# Design review: a nanobody against a Rhizobiaceae PAS fold-3 protein

The target was a PAS fold-3 domain-containing protein from Rhizobiaceae, or possibly one domain of it: MSDIRRFDAFSGMDLSDAVGFFSWNVQENKVYGDQVFAFIYGVPYRDLESGAPIEQVIVNVDDGDKQRVAKALHESIISGKKCHQSYGITHVDGRRVTVTGQGRCLRDKLGLPSIYTGSVTAVEVGSGAHSGDPLKTHCLEALKIANSRRHALAARYLSSALNVLDGGKKA

The starting binder was a nanobody (VHH): QLQLVESGGGLVQAGGSLRLSCTASGSTTQMGWFRQGPGKEREFVAVIIWSIGLIYYVDSVKGRFTISRDNAKNTLYLQMNSLKSEDTAVYYCAAVARGSGSDFDYWGKGTRVTVSS

Modelled complex:
């Protein structure tokens, strides 16, 4: 029954123009970030305290932006030049964040890529383009109600419907 | 103690090719090739960071050398093409052990590559 509280916490935060800071130990593949960073990317803050893999951080970056952002990041690591990119993130619950991110990769004493440091700014925070899908929106609201009433069977069917509506529930 | 065993060095004419191999006895977070030419300091050649698949080359070998891994054999390869006399060096395999930070603390004995002009 606590799932409703998690949705409310995300939907109730106004982080427009908020700045999150991060560092990424490229050699160990551990991303550390603050609470704003955690909210923007939908990564549990506890995971960022111990270091989260970059794959967990970028998983909800919009598919149309993923390859461009990954290529820009890779080129920034190789060159050491500053990376500046804008992209969308769409969370599982439909919440959207438009992000402007920047950073660069520092080198260790051998000249190898080491710590990638930077910041991300939430330029626009909203329900996202998928909130224009009223069937998904209504299913999310109905699931909140089913959970609050402890109606396990209804919640199971609504969760299954949401998996179908995600268009590729694999992964 | 992580052990690294190299092979594949030798004498080759300029323009030729060689393939170096390095087998690691344990888990690593990075592996790579370094070289030391006559009267020169040791320099990195190519490094793989396993966790993200990043491959990084020194500029002087880009397009000529290719690093790769056989995960099943825990073996790192360096394919060296279009060899030049300035590639003459002792080539060392080096690694960062899992759990030991980011320092290359483990080194092979080296394998000599001589490129004749």
């Amino acid at each position: 029954m606590s799932d409703i509280r998690r949705f409310d916490a995300f939907s109730g935060m106004d982080l427009s123009d908020a700045v999150g800071f991060f560092s990424w130990n490229v050699q160990e593949n551990k991303v550390y970030g603050d609470q704003v960073f955690a909210f923007i990317y939908g990564v549990p803050y506890r995971d960022l305290e111990s270091g989260a893999p970059i794959e967990q951080v970028i998983v909800n970056v919009d598919d149309g932006d993923k390859q461009r952002v990954a290529k820009a990041l890779h080129e920034s690591i190789i060159s050491g030049k500053k990376c500046h990119q804008s992209y969308g993130i769409t969370h599982v619950d439909g919440r959207r964040v438009t992000v402007t991110g920047q950073g660069r990769c520092l080198r260790d004493k051998l000249g190898l890529p080491s710590i990638y440091t930077g910041s991300v700014t939430a330029v626009e925070v909203g329900s996202g383009a998928h909130s224009g899908d009223p069937l998904k929106t209504h299913c999310l609201e109905a699931l909140k109600i089913a959970n609050s009433r402890r109606h396990a069977l209804a919640a199971r069917y609504l969760s299954s419907a949401l998996n179908v509506l995600d268009g590729g529930k694999k992964a | 103690q992580l052990q690294l065993v190299e092979s594949g060095g030798g004498l080759v004419q300029a323009g030729g090719s060689l393939r170096l191999s390095c087998t690691a006895s344990g888990s690593t977070t990075q592996m790579g090739w370094f070289r030391q030419g006559p009267g020169k300091e040791r320099e990195f050649v190519a490094v793989i960071i396993w966790s993200i698949g990043l491959i990084y080359y020194v500029d002087s070998v880009k397009g000529r050398f290719t690093i790769s891994r056989d995960n099943a054999k825990n073996t790192l390869y360096l394919q060296m093409n279009s060899l030049k006399s300035e590639d003459t060096a002792v080539y060392y395999c080096a690694a960062v052990a899992r759990g030991s930070g980011s320092d290359f603390d483990y080194w092979g004995k080296g394998t000599r590559v001589t490129v004749s002009s």

Residues are numbered sequentially along each chain, not by an antibody scheme. All structures and binding outcomes here were predicted by a model, and none was measured in an experiment.

The site had a largely polar edge and a hydrophobic patch. The edge ran from target W24 to N29, with V26, Q27 and E28 in a loop. It met binder Q30 from the first hypervariable loop, CDR1, and I49, S51 and I52 from CDR2. The patch combined target I77 and I78, on a helix, with loop residues L110, L112 and P113, flanked by R107 on a strand. It was covered by binder F34, F44, V47, L54, Y56 and F104.

Each mutant was made from the best design so far, called the template, and compared with it.

## The loops facing target Q27, E28 and N29

The first mutant, Q30K in CDR1, was disfavored by the calculation. The glutamine had rested against target Q27, whereas with the longer, positively charged lysine the model could not place the binder reliably. There were therefore no trustworthy new contacts to explain the loss.

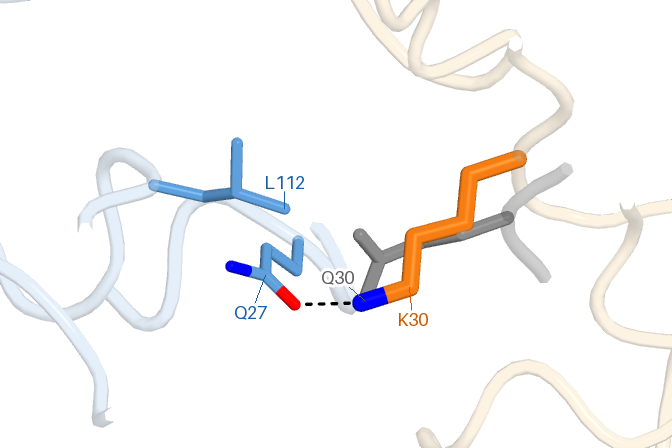
Q30K beside target Q27 and L112, with the old side chain in gray, the new one in orange and target residues in blue. Each close-up shows one of several predicted models, with close polar atoms joined by dashes; the text follows the consensus of the predictions, so the two can differ.

With S51G in CDR2, predicted binding was much weaker. The serine had lain against target N29, and the mutant had no dependable pose. Glycine removes the side chain and frees the backbone, so it may have loosened the loop that also presented binder I49 and I52.

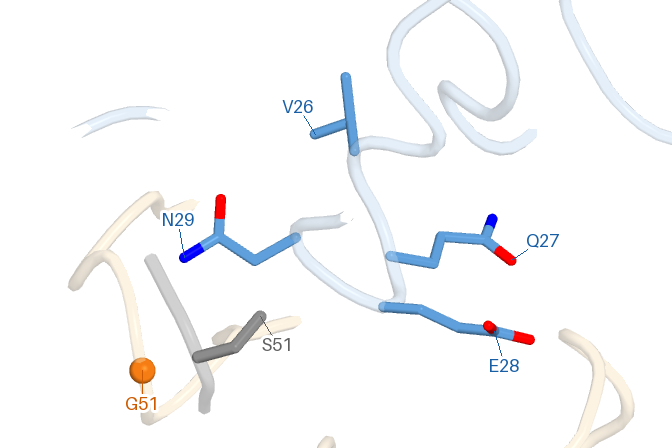
S51G with target V26, Q27, E28 and N29.

Q30W was expected to hurt considerably. A large, rigid indole replaced the flexible amide beside target Q27, and the docking became uncertain. The ring may have been hard to accommodate against this polar loop, although no specific clash could be established.

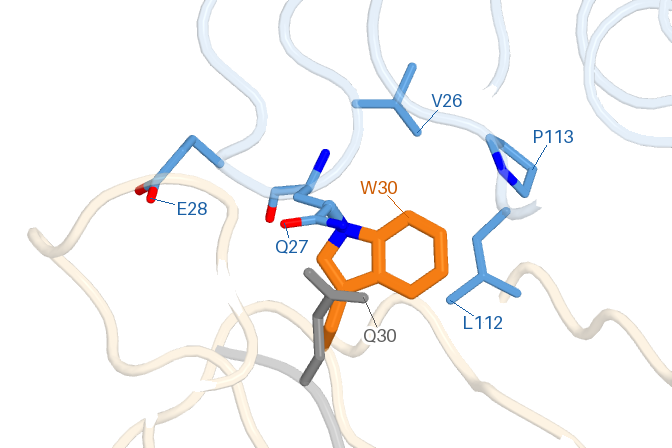
Q30W with target V26, Q27, E28, L112 and P113.

The Q30Y mutant was far less likely to bind, by the model. Tyrosine offers a hydroxyl that could in principle pair with target Q27, but the glutamine's contact again gave way to an unreliable pose. This strengthened the suspicion that aromatic bulk suited the position poorly, at least in the starting design.

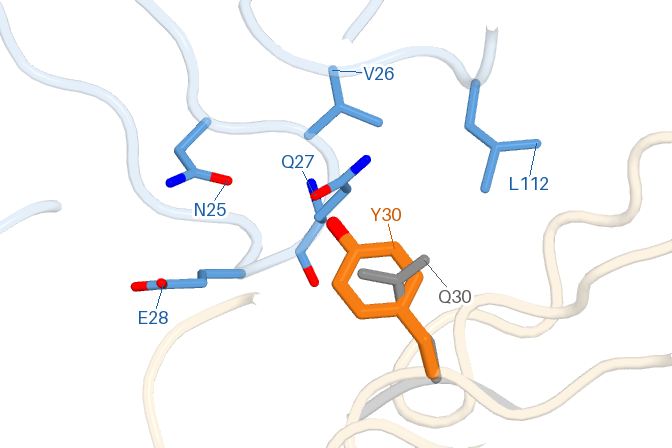
Q30Y laid onto the earlier design's pose, with target N25, V26, Q27, E28 and L112.

In CDR3, G101Y was strongly disfavored. The glycine had only grazed target E28, and with tyrosine the model settled on no clear arrangement. With so little direct contact to lose, the cost may have come from added bulk or from losing a backbone shape that glycine adopts easily.

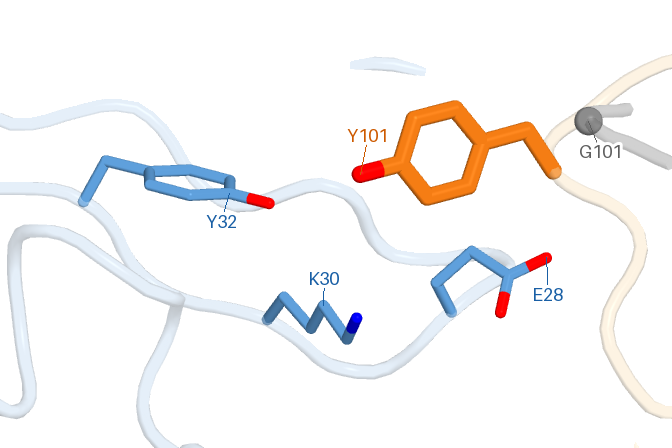
G101Y with target E28, K30 and Y32.

W50I, in CDR2, gave stronger predicted binding and replaced the starting design as the template. Neither tryptophan nor isoleucine touched the target consistently, and neighboring binder S51 lost its packing against target N29. The contacts did not explain the gain, though the smaller side chain may have changed how the loop settled.

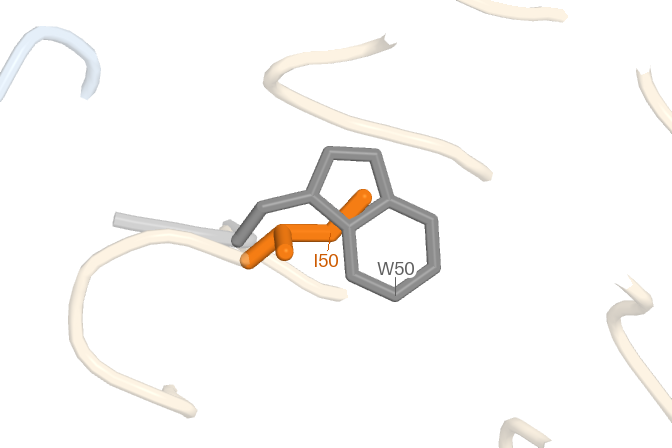
W50I, with no target residue near enough to be drawn.

On this template, Q30M made predicted binding much weaker. Methionine is flexible and close to glutamine in size, but lacks its hydrogen-bonding amide. The glutamine had leaned on target Q27, while the mutant could not be docked with confidence. Bulk alone thus seemed insufficient to account for the sensitivity of this position.

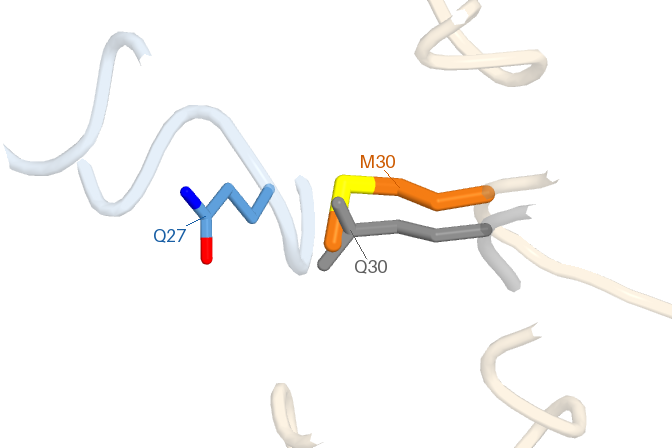
Q30M beside target Q27.

## The span from target Q27 to R107 and P113

The calculation favored T29N+I49Y, and both edits joined W50I in the template. In CDR1, the threonine had made no lasting contact, and the asparagine only brushed target Q27 and E28. In CDR2, Y49 kept the isoleucine's packing against target V26 and Q27, while also reaching P113 and hydrogen bonding to its backbone. Binder S51 gained a hydrogen bond to target N29.

The longer, hydroxyl-tipped tyrosine therefore linked the polar edge to the hydrophobic patch. That was a plausible source of the gain, but neither edit was tried alone, so the credit belonged to the pair.

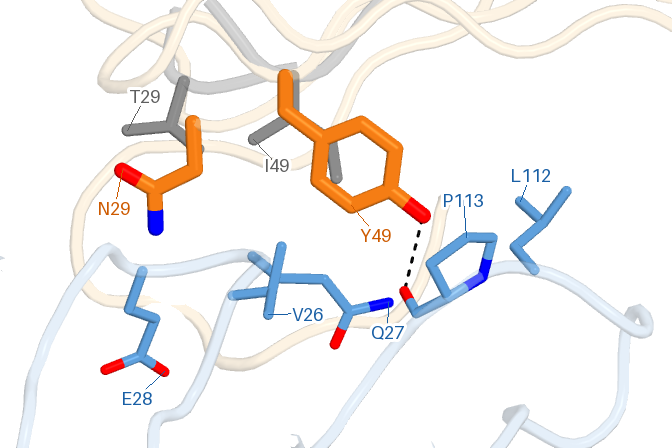
T29N+I49Y with target V26, Q27, E28, L112 and P113.

Y56W+G101Y, which changed the strand after CDR2 together with CDR3, was expected to hurt greatly. Tryptophan preserved the tyrosine's packing against target I78, R107, L112 and P113, but lost the hydrogen bond to R107, having no oxygen to accept it. Y101 lay against target N25, where the glycine had skimmed E28. New hydrogen bonds joined the backbone of binder G99 to target E28, and binder S102 to target Q27.

These additions did not rescue the mutant. The missing bond to R107 may have mattered, but G101Y had already been costly alone, and the effects could not be separated.

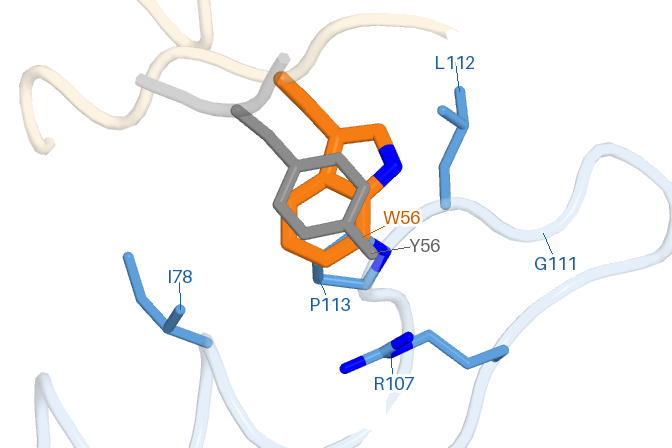
Y56W with target I78, R107, G111, L112 and P113.

S51E left predicted binding essentially unchanged and was not carried forward. Glutamate stayed against target N29 but lacked the serine's hydrogen bond to it. Taken with the earlier glycine mutant, this suggested that having a side chain here mattered more than that particular bond.

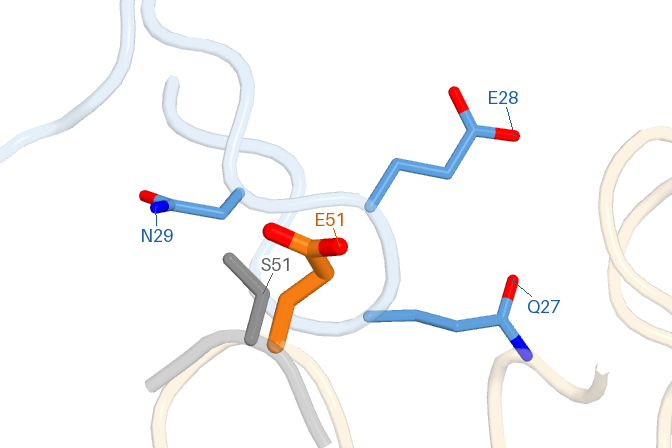
S51E with target Q27, E28 and N29.

By the model, Y56E made the nanobody much less likely to bind. Glutamate formed a salt bridge with target R107 in place of the tyrosine's hydrogen bond and still touched P113, but the packing against I78, R107 and L112 disappeared. A complementary charge apparently could not replace an aromatic ring on this mostly hydrophobic surface. Tyrosine could both cover the nonpolar side chains and offer the arginine a polar partner.

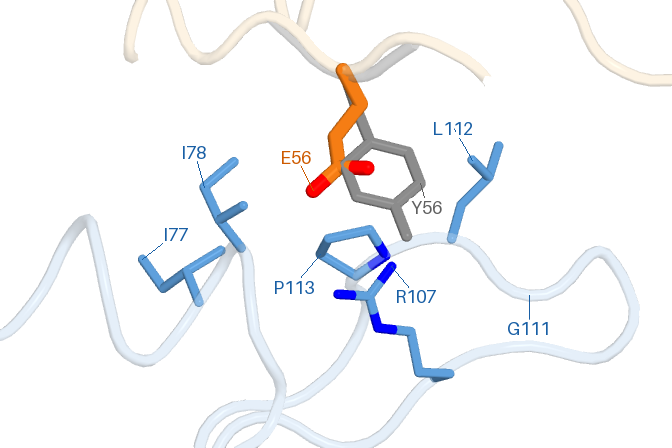
Y56E with target I77, I78, R107, G111, L112 and P113.

## Around target Q27

The CDR3 edit S102T was neither favored nor disfavored, so the template kept its serine. That serine had made only glancing contact with target Q27, whereas threonine, with its extra methyl group, settled against Q27 and E28. Extra packing on these polar residues seemed to be worth little.

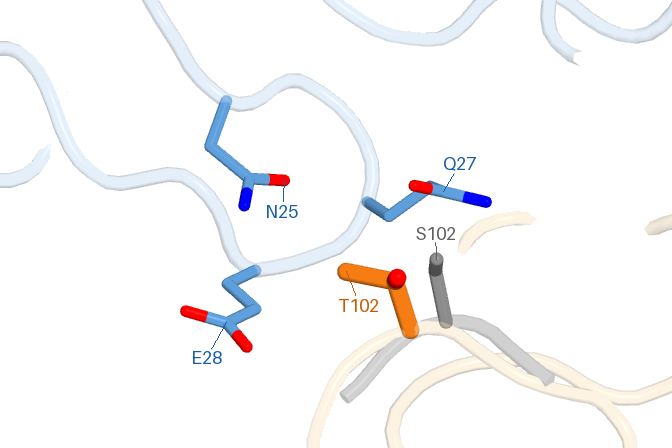
S102T with target N25, Q27 and E28.

Predicted binding held about level with Y49M, and the tyrosine was retained. Methionine still spanned target Q27 and P113, but gave up the contact with V26 and the hydrogen bond to the P113 backbone. Meanwhile binder I52 picked up packing against target V26, and binder S102 hydrogen bonded to target Q27 and E28. Either reaching P113 mattered more than bonding to it, or the new contacts made up the difference.

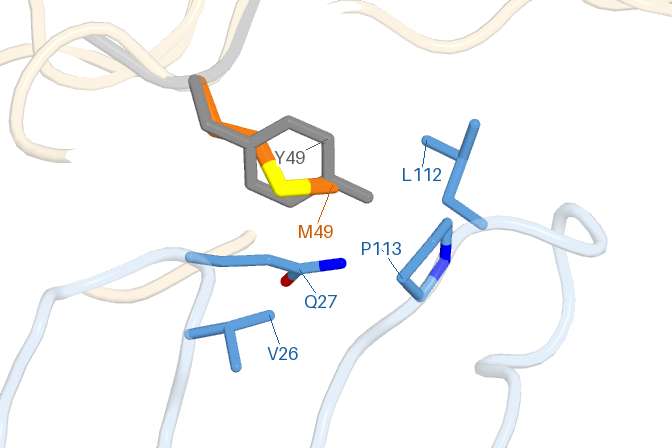
Y49M with target V26, Q27, L112 and P113.

Q30M, tried on the template that now carried T29N+I49Y+W50I, was expected to help and was adopted. Methionine rested against target Q27 as glutamine had. Elsewhere, binder S102 gained a hydrogen bond to Q27, and binder Y56 stopped packing against target R107 while keeping its hydrogen bond there.

These modest shifts did not clearly explain the gain. The more useful observation was that the same edit had been strongly disfavored before T29N+I49Y. That pair may have secured the pose, or reshaped the surroundings of position 30, enough for a nonpolar side chain to become useful.

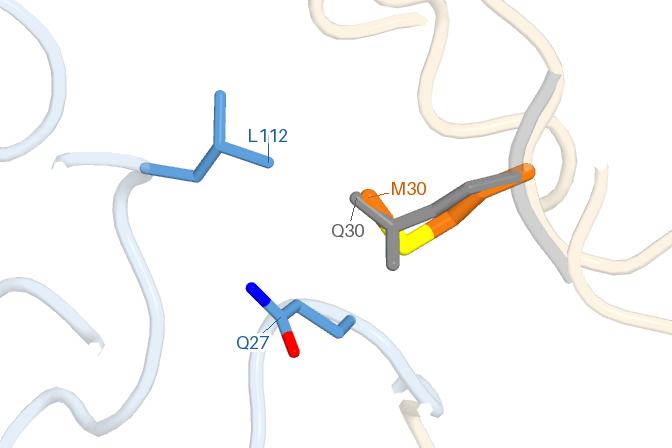
Q30M with target Q27 and L112.

## The target helix and the polar edge

L54W, in CDR2, was heavily disfavored by the calculation. Leucine had fitted against target I77, I78 and P113. Tryptophan kept I77 but lay toward W24, V26 and H74, leaving I78 and P113, and binder S102 lost its hydrogen bond to target Q27. The indole was probably too large for the space between helix and loop, and the surface it found instead appeared to be a poor substitute.

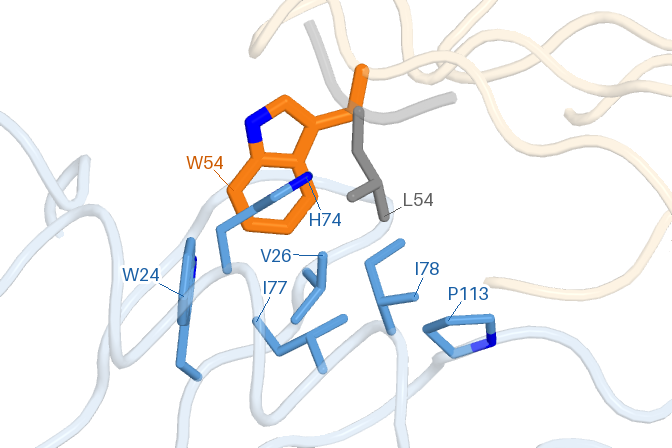
L54W with target W24, V26, H74, I77, I78 and P113.

M30K+S102G made no appreciable difference to predicted binding, and the template stood. Lysine kept the packing against target Q27 and added a hydrogen bond to it, while G102 used its backbone to replace the serine's bond to Q27. Binder N29 gained a hydrogen bond to target E28, and binder D103 a salt bridge with target K109, but binder V47 came away from target L112. The polar gains may have been offset by the lost hydrophobic contact. Lysine at position 30, disfavored in the starting design, was tolerated in this combination.

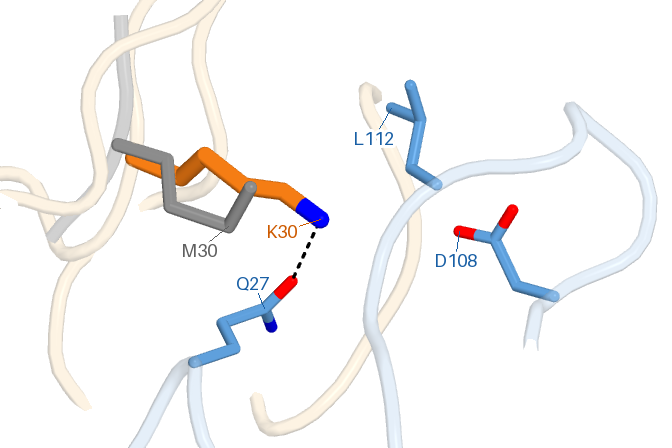
M30K with target Q27, D108 and L112.

## The interface as a whole

The best design carried T29N+Q30M+I49Y+W50I: QLQLVESGGGLVQAGGSLRLSCTASGSTNMMGWFRQGPGKEREFVAVIYISIGLIYYVDSVKGRFTISRDNAKNTLYLQMNSLKSEDTAVYYCAAVARGSGSDFDYWGKGTRVTVSS

Its predicted binding was far stronger than that of the starting nanobody, and its interface was modelled with confidence.

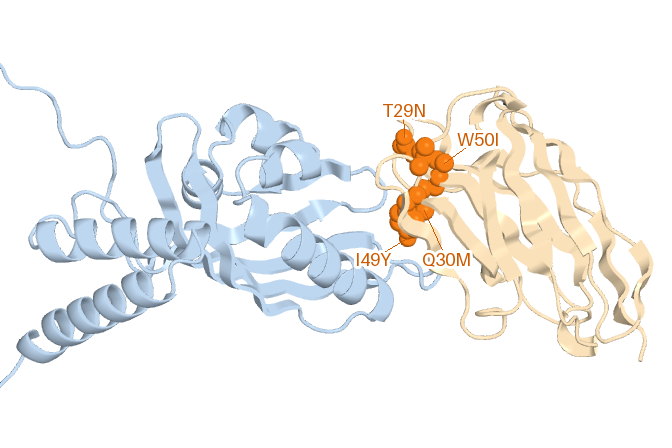
The whole final complex, with the target in pale blue, the binder in pale orange and the side chains that differ from the start as orange spheres.

The predictions favored a binder that covered the hydrophobic patch with well-fitted side chains. Binder F34, F44, V47 and F104 lay over target L110 to L112, though they were never varied. Position 54 did better with leucine than with tryptophan against target I77, I78 and P113. Position 56 was best served by tyrosine, which combined hydrophobic packing with a hydrogen bond to target R107. At position 49, tyrosine and methionine did about equally well, both being long enough to join target Q27 to P113.

Along the polar edge, the calculation accepted serine or glutamate at binder position 51 and small residues at 102, and it preferred isoleucine to tryptophan at 50, away from direct contact. It favored methionine at 30 only once T29N+I49Y was present, so the poor showing of aromatics there was established only for the starting design. The other changes to avoid, by the model, were glycine at 51, tyrosine at 101, and trading the ring at 56 for a charge. New hydrogen bonds and salt bridges did not by themselves signal stronger predicted binding, and every favored mutant kept the hydrophobic patch covered.